Editing a minibinder against a Bacillaceae PRD domain-containing protein

The target is a PRD domain-containing protein from Bacillaceae, with this sequence: MNKLEMNKKLTILLEGQIITKQAYDVTNQTYDFLAAKFNKEPIENSEMFWTHMCMALARIEKGEELEGPSQAVVDDIYQTPYMEEIKEVIEFVKDQLHHEFPKEEQDYFYLHLHGVMENNK

The starting minibinder has this sequence: SEALEELRLFLRTVGEIIRENRRALRIIDAQAGPDDIEAAYIRRIMREDIEFLLERAVRGARRMVREVEEEAAQ

Folding the sequences together gives this model.
């Protein structure tokens, strides 16, 4: 998905009040951060990640809670060979959002970002 | 009309997201065994995202329908 395609979808979700302006802005900023990290555009097979991310950020801002995975699943998620790269992305998102990440949302981000790293490395 | 086109585009976009999630679920279901805990977790994530989307999409659609009705009454 290239940035223009993602931005059109996010704009529609923002106008429909599914996501917030902050979620819209931070998701766009994160696209640019990842595109620079991969030194490429489009970021391949990323559509579900961007959709998840913008909704997750809106949940975080609203203080909505999710049920987290079992510890066994968490342990599998964190065996990714992309640990340091994913951590960089998550810290970037936290800095732009100015919010703490609930553990359950962070776990979901690691899972999605592992797939994005696999498809674009 | 402008309001009607906005509503149509919004509903199409929501439908596209739902369809993408359903396709991914079909692939996971076809490949996963009954005891695959990672697949069960992925299915739950997708359900949570769809539930969030649908809850907010109903509110967004209701607002846009009112805009269509207001535009038609002018």
């Amino acid at each position: 998905m290239n940035k223009l395609e993602m931005n059109k979808k996010l704009t529609i979700l923002l106008e429909g009040q599914i996501i917030t302006k902050q979620a819209y802005d931070v998701t766009n900023q994160t696209y640019d951060f990842l595109a620079a990290k991969f030194n490429k555009e489009p970021i391949e097979n990323s559509e579900m990640f961007w959709t998840h991310m913008c909704m997750a950020l809106a949940r975080i801002e609203k203080g909505e809670e999710l049920e987290g995975p079992s510890q066994a699943v968490v342990d599998d998620i964190y065996q990714t060979p992309y640990m340091e790269e994913i951590k960089e992305v998550i810290e970037f998102v936290k800095d732009q959002l100015h919010h703490e990440f609930p553990k359950e949302e962070q776990d979901y981000f690691y899972l999605h970002l592992h797939g994005v790293m696999e498809n674009n490395k | 009309s402008e309001a009607l086109e906005e509503l149509r585009l919004f509903l199409r976009t929501v439908g596209e997201i739902i369809r993408e999630n359903r396709r991914a679920l079909r692939i996971i279901d076809a490949q996963a065994g009954p005891d695959d805990i990672e697949a069960a977790y992925i299915r739950r994530i997708m359900r949570e995202d769809i539930e969030f989307l649908l809850e907010r999409a109903v509110r967004g659609a209701r607002r846009m329908v009112r805009e269509v009705e207001e535009e038609a009454a002018q």

Every structure and outcome here comes from computer prediction, and none is measured in the laboratory.

Q: The starting binder is the first reference, the best design so far, against which each new one is compared. What does L53Q, in its second helix, do?

A: Predicted affinity is much lower. L53 rests against the target's I18 and M55, whereas the glutamine design cannot be placed reliably on the target. A polar amide is probably a poor partner for these greasy side chains.

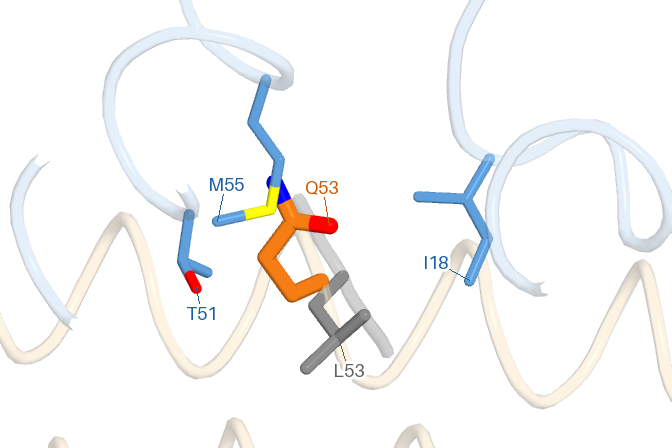
L53Q overlaid on the reference pose near target I18, T51 and M55, with the old side chain gray, the new one orange and target residues blue. Each close-up shows one of several predicted models, with close polar atoms joined by dashes; the discussion ignores those that don't recur across predictions.

Q: How does R56I, a turn further along that helix, fare?

A: It is strongly disfavored by the calculation. R56 lies against target I18 and forms a salt bridge with target E64, though it also sits near the like-charged K62. With isoleucine, the binding pose is uncertain. Arginine's long reach and charged tip may both matter here.

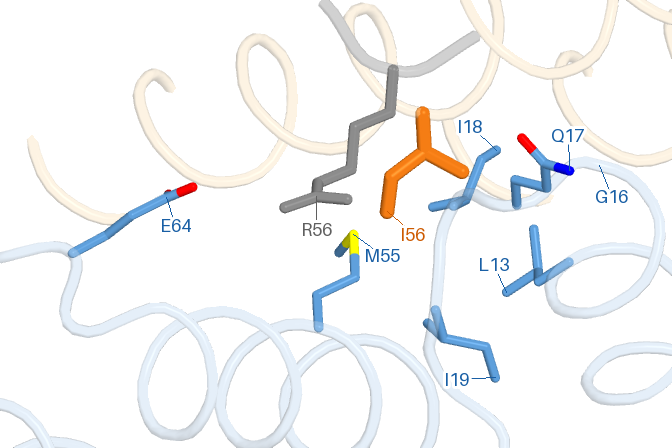
R56I overlaid on the reference pose, with target Q17, I18, M55 and E64.

Q: What happens with R44A, earlier in the second helix?

A: Predicted affinity is about the same. R44 lies along target E67, pairs with its charge and hydrogen-bonds to the backbone of G68. Alanine gives this up and only grazes target Y108, while binder R63 gains a hydrogen bond to the target's G16 backbone. A salt bridge can look useful and still be dispensable.

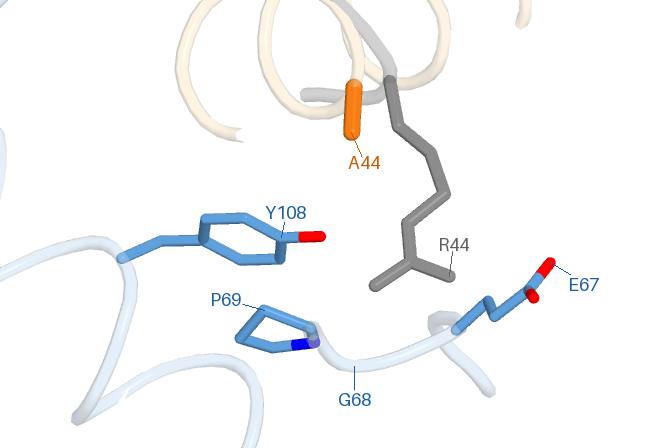
R44A beside target E67, G68, P69 and Y108.

Q: What about L53Y in the binder?

A: This edit is computed to be highly unfavorable. Leucine's contacts with target I18 and M55 give way to an unresolved binding arrangement. Since glutamine also fares badly, the site seems to prefer a nonpolar side chain of about leucine's size and shape.

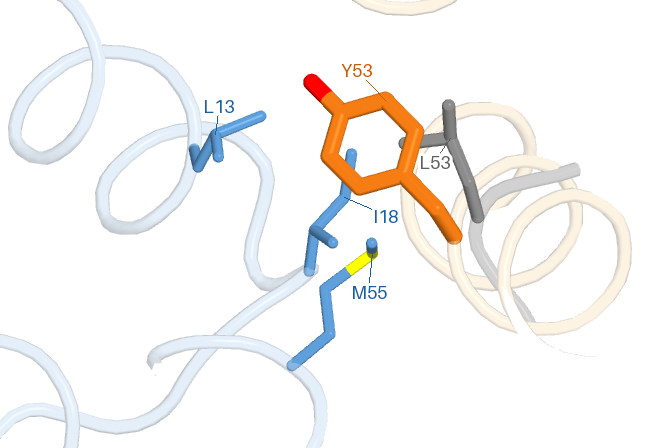
L53Y overlaid on the reference pose, with target L13, I18 and M55.

Q: In the binder's first helix, what is the effect of F10R?

A: Predicted affinity is far lower. The F10 ring covers target I12, G16 and I18, and the arginine design finds no dependable placement. Glycine has no side chain, which lets a flat ring come close, and a flexible, charged group probably covers this patch poorly.

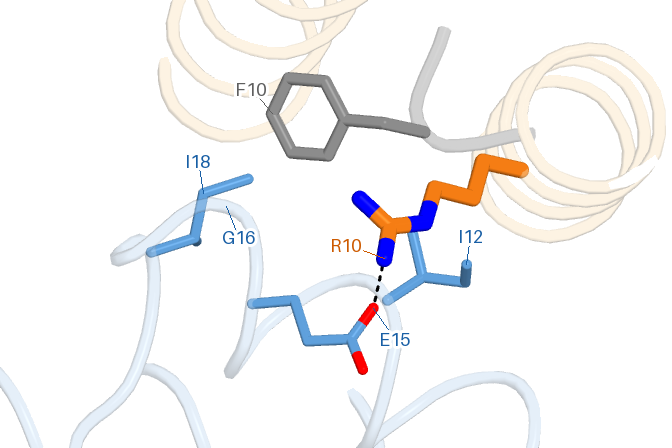
F10R beside target I12, E15, G16 and I18.

Q: Next door, how does L9F compare?

A: The calculation disfavors it heavily. L9 leans on target I12, but with phenylalanine the model is unsure how the proteins meet. Both side chains are hydrophobic, so shape or bulk may be responsible.

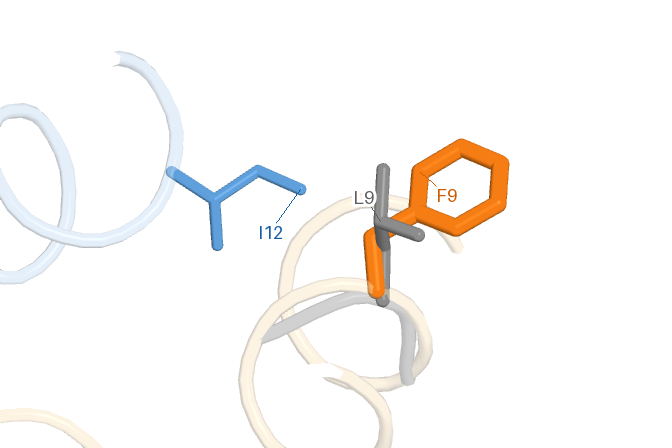
L9F beside target I12.

Q: What does R44Q do in the second helix?

A: It is computed to be roughly neutral, so the reference keeps R44. Glutamine only brushes target E67, without arginine's salt bridge or its bond to the G68 backbone. Binder R63 also switches a backbone hydrogen bond from target E15 to G16. As with alanine, position 44 appears tolerant.

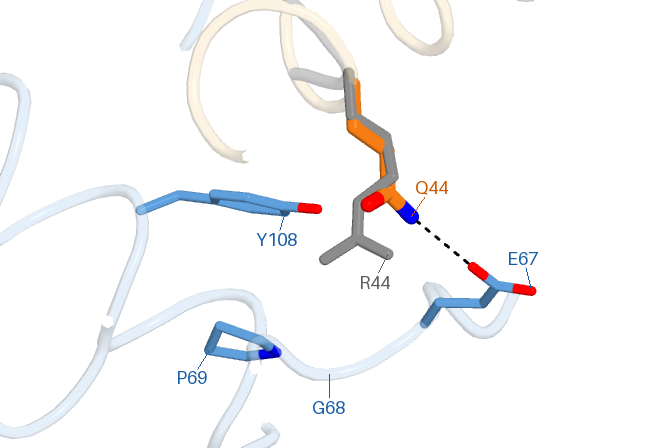
R44Q beside target E67, G68, P69 and Y108.

Q: What comes of L9F/I17M, both in the first helix?

A: The pair is computed to be very unfavorable. In the reference, L9 meets target I12, and I17 sits against target K9, L13 and T51. The edited binder has no trustworthy pose. Because L9F alone is already strongly disfavored, this says little about methionine at 17.

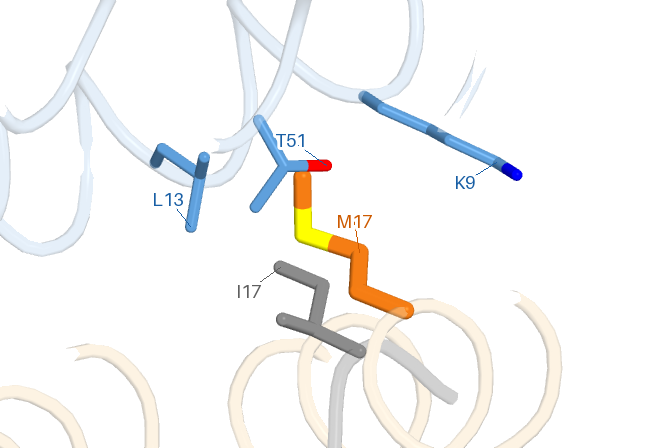
I17M, from L9F/I17M, beside target K9, L13 and T51.

Q: How does the binder respond to L9R/E20V?

A: Its predicted affinity is much lower, and its placement becomes uncertain. Arginine puts a charge where leucine meets target I12, while valine removes the acid that forms a salt bridge with target K9. Either could be costly, and this design cannot separate them.

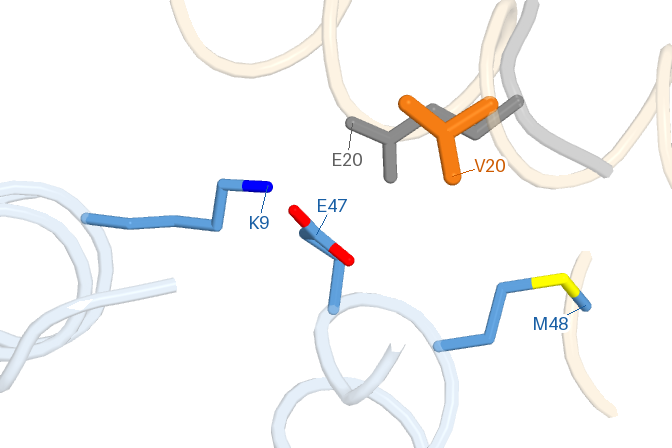
E20V, from L9R/E20V, overlaid on the reference pose with target K9, E47 and M48.

Q: What follows from V14A, in the first helix?

A: It is sharply disfavored by the calculation. V14 makes only glancing contact with target I18, yet the alanine design cannot be positioned with confidence. So light a contact hardly explains the result, though valine may help hold the binder's helices together.

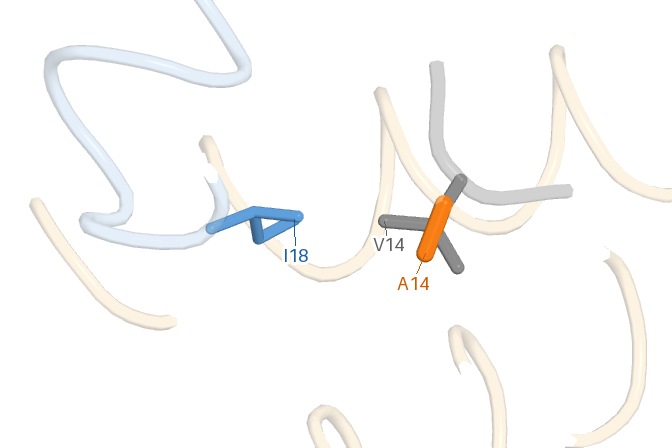
V14A beside target I18.

Q: How does I42M, in the second helix, turn out?

A: Predicted affinity is higher, and this design becomes the reference. Methionine keeps isoleucine's contact with target L111. Elsewhere, binder T13 and N21 gain contacts with target K9 and M48, respectively, and binder Y41 trades contact with target I77 for a hydrogen bond to the S70 backbone. The flexible, unbranched side chain may let the interface settle more comfortably.

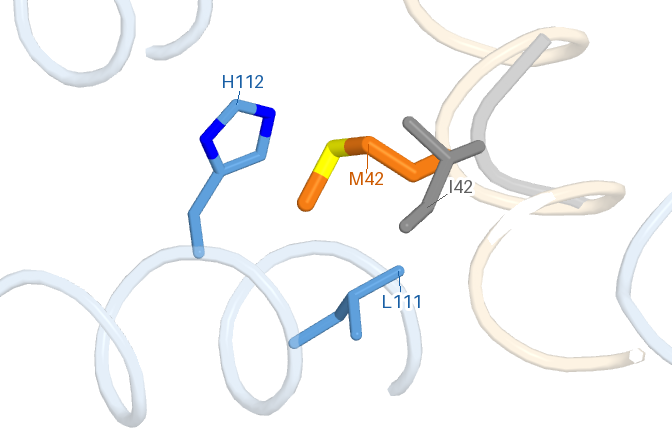
I42M beside target L111 and H112.

Q: With M42 in place, what does E48N do?

A: The edit is computed to be favorable and is carried forward. Binder E48 presses against target L66, whereas asparagine only skims L66 and Y108. Binder Y41 gains contact with target L111 and loses its bond to the S70 backbone. Removing a charge from beside a nonpolar residue may help, although the contacts do not settle the cause.

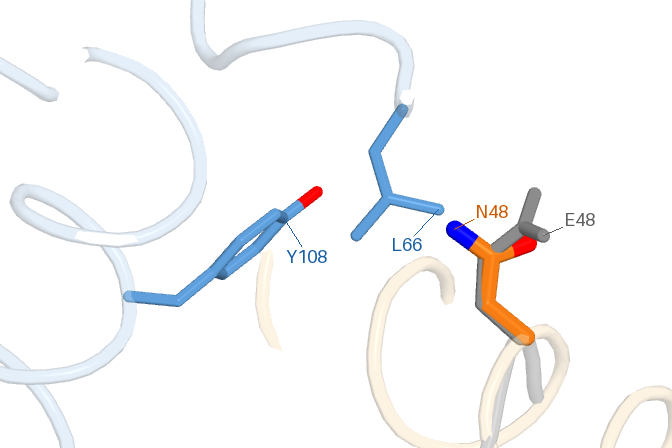
E48N beside target L66 and Y108.

Q: What is the result of L9K/F10A in the first helix?

A: Predicted affinity is far lower, with no reliable pose. In this reference L9 only grazes target I12, while F10 still covers I12, G16 and I18. Losing the ring is a plausible cause, but other designs that replace L9 also fare badly, so neither edit can be singled out.

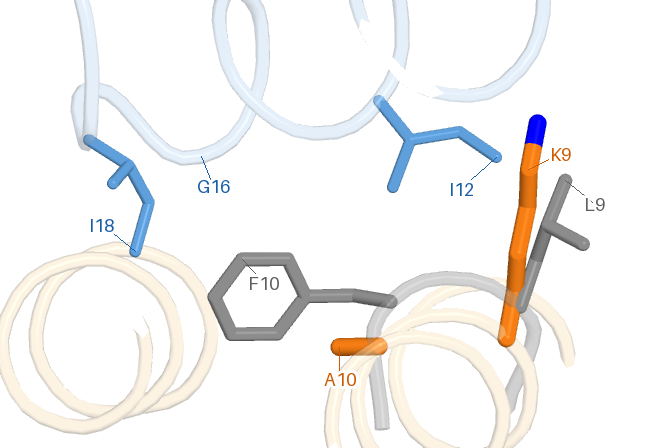
L9K/F10A overlaid on the reference pose, with target I12, G16 and I18.

Q: What about E20L/R56Q, with an edit in each helix?

A: The calculation strongly disfavors the pair and cannot settle how it binds. E20 pairs with target K9 while lying against the like-charged E47, and R56 touches target I18 and pairs with E64. The neutral replacements can form neither salt bridge, which may explain the loss, though their separate shares are unknown.

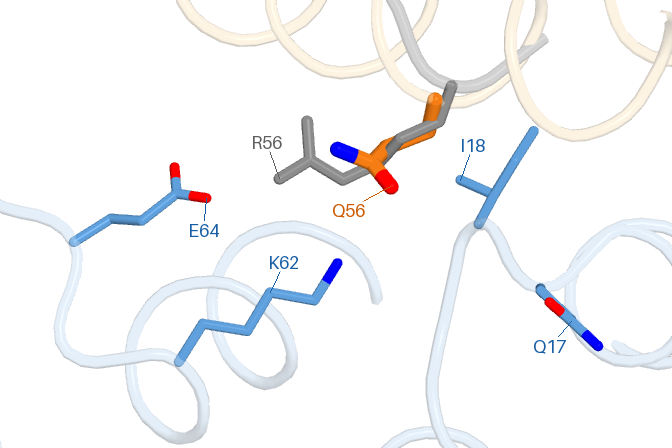
R56Q, from E20L/R56Q, beside target Q17, I18, K62 and E64.

Q: How does E16K, in the first helix, compare?

A: It is computed to be very unfavorable. Neither side chain touches the target consistently. Binder R63 exchanges a hydrogen bond to target Q17 for one to the E15 backbone, but these contacts do not explain so large an effect. A longer-range influence of the reversed charge is possible.

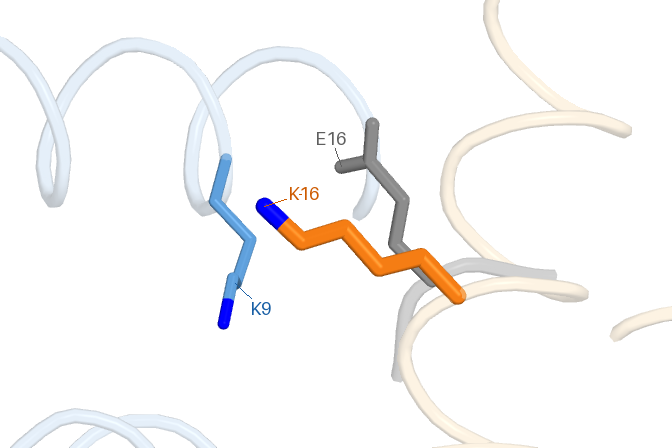
E16K shown with target K9.

Q: What does N21Q, further along that helix, change?

A: It is favored by the calculation and joins M42 and N48 in the reference. Both amides rest on target M48, and glutamine's extra carbon may give a more comfortable reach. In the other helix, binder R44 gains contact with target E67 and a hydrogen bond to its backbone, while binder I45 meets target L66.

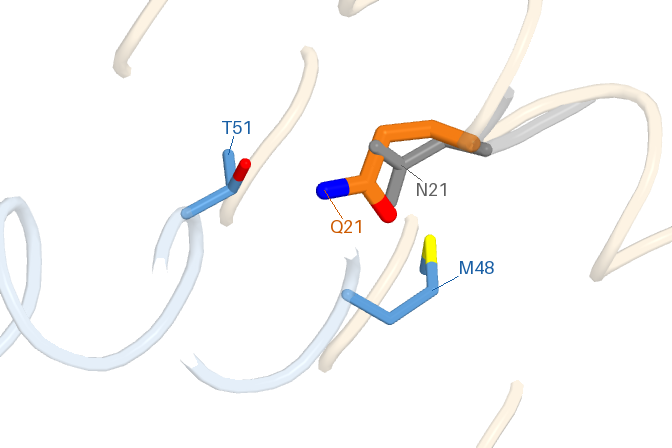
N21Q beside target M48 and T51.

Q: What happens with E20R in the binder?

A: Predicted affinity is much lower. Glutamate's salt bridge to target K9 is replaced by one from arginine to target E47, leaving a positive charge near K9. The binder shifts, its T13 loses contact with target K9, and its R44 loses the close contact and backbone bond with target E67. The new bridge apparently cannot make up for the disruption.

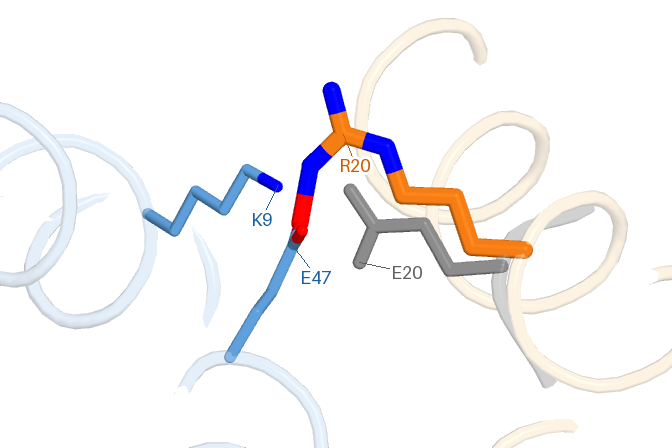
E20R beside target K9 and E47.

Q: How does the binder do with L9V/A57Q?

A: The combination is computed to be highly unfavorable, and its binding geometry is unclear. Valine shortens the side chain that meets target I12, while glutamine adds polar bulk in the second helix, where alanine just reaches target I18. Lost packing, crowding or both could be responsible.

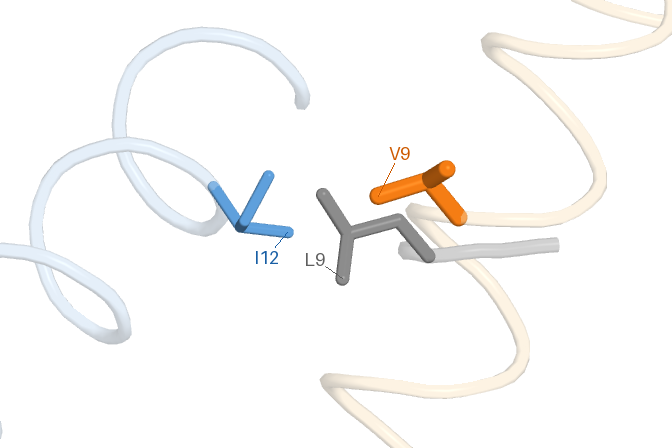
L9V, from L9V/A57Q, beside target I12.

Q: What is the effect of Y41A/E55R, both in the second helix?

A: Predicted affinity is higher, and both edits are kept. Y41 spreads over target P69, V73, I77, Y108 and L111, of which alanine retains only V73. E55 has no lasting target contact, whereas R55 forms a salt bridge with target E64. Binder Q21, I28 and E38 gain contacts with target T51, M48 and D76, respectively, and binder R44 lets go of target E67. The new bridge or a reseating around the smaller residue could help, but neither edit is tested alone.

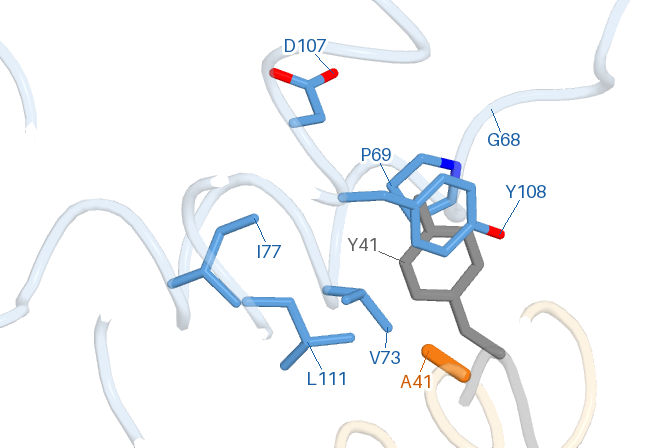
Y41A, from Y41A/E55R, beside target P69, V73, I77, Y108 and L111.

The best design overall carries N21Q/Y41A/I42M/E48N/E55R. Its predicted affinity is far higher than that of the starting binder, and its interface is modelled with confidence. Its sequence is: SEALEELRLFLRTVGEIIREQRRALRIIDAQAGPDDIEAAAMRRIMRNDIEFLLRRAVRGARRMVREVEEEAAQ

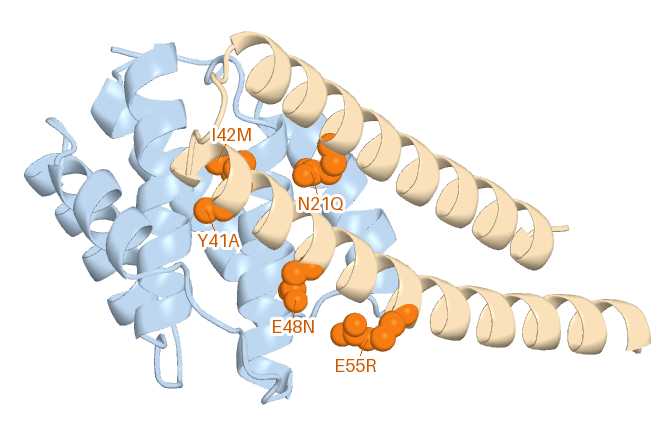
The final complex, with the target pale blue, the binder pale orange and side chains that differ from the start as orange spheres.

For this target, the predictions favor close nonpolar coverage of its I12, G16, I18 and M55. On the binder, that means leucine at 9 and 53, phenylalanine at 10 and valine at 14. Methionine is favored at 42, beside target M48, L111 and H112, and glutamine at 21, against target M48 and T51. Binder I17, I45 and F52 extend the modelled packing, though none is tested on its own.

Among polar positions, the predictions favor glutamate at 20 facing target K9, arginine at 56 reaching over target I18, and asparagine at 48, which hydrogen-bonds to target R59 in the final model. Arginine at 55, paired with target E64, is favored together with alanine at 41. Binder D49 meets target H52 and R59 in both the starting and final models, but is untested. Position 44 tolerates alanine or glutamine in the starting binder.

The predictions argue against polar or charged replacements at binder positions 10 and 53, aromatic bulk at 9 and 53, trimming V14, isoleucine at 56, and a positive charge at 16 or 20.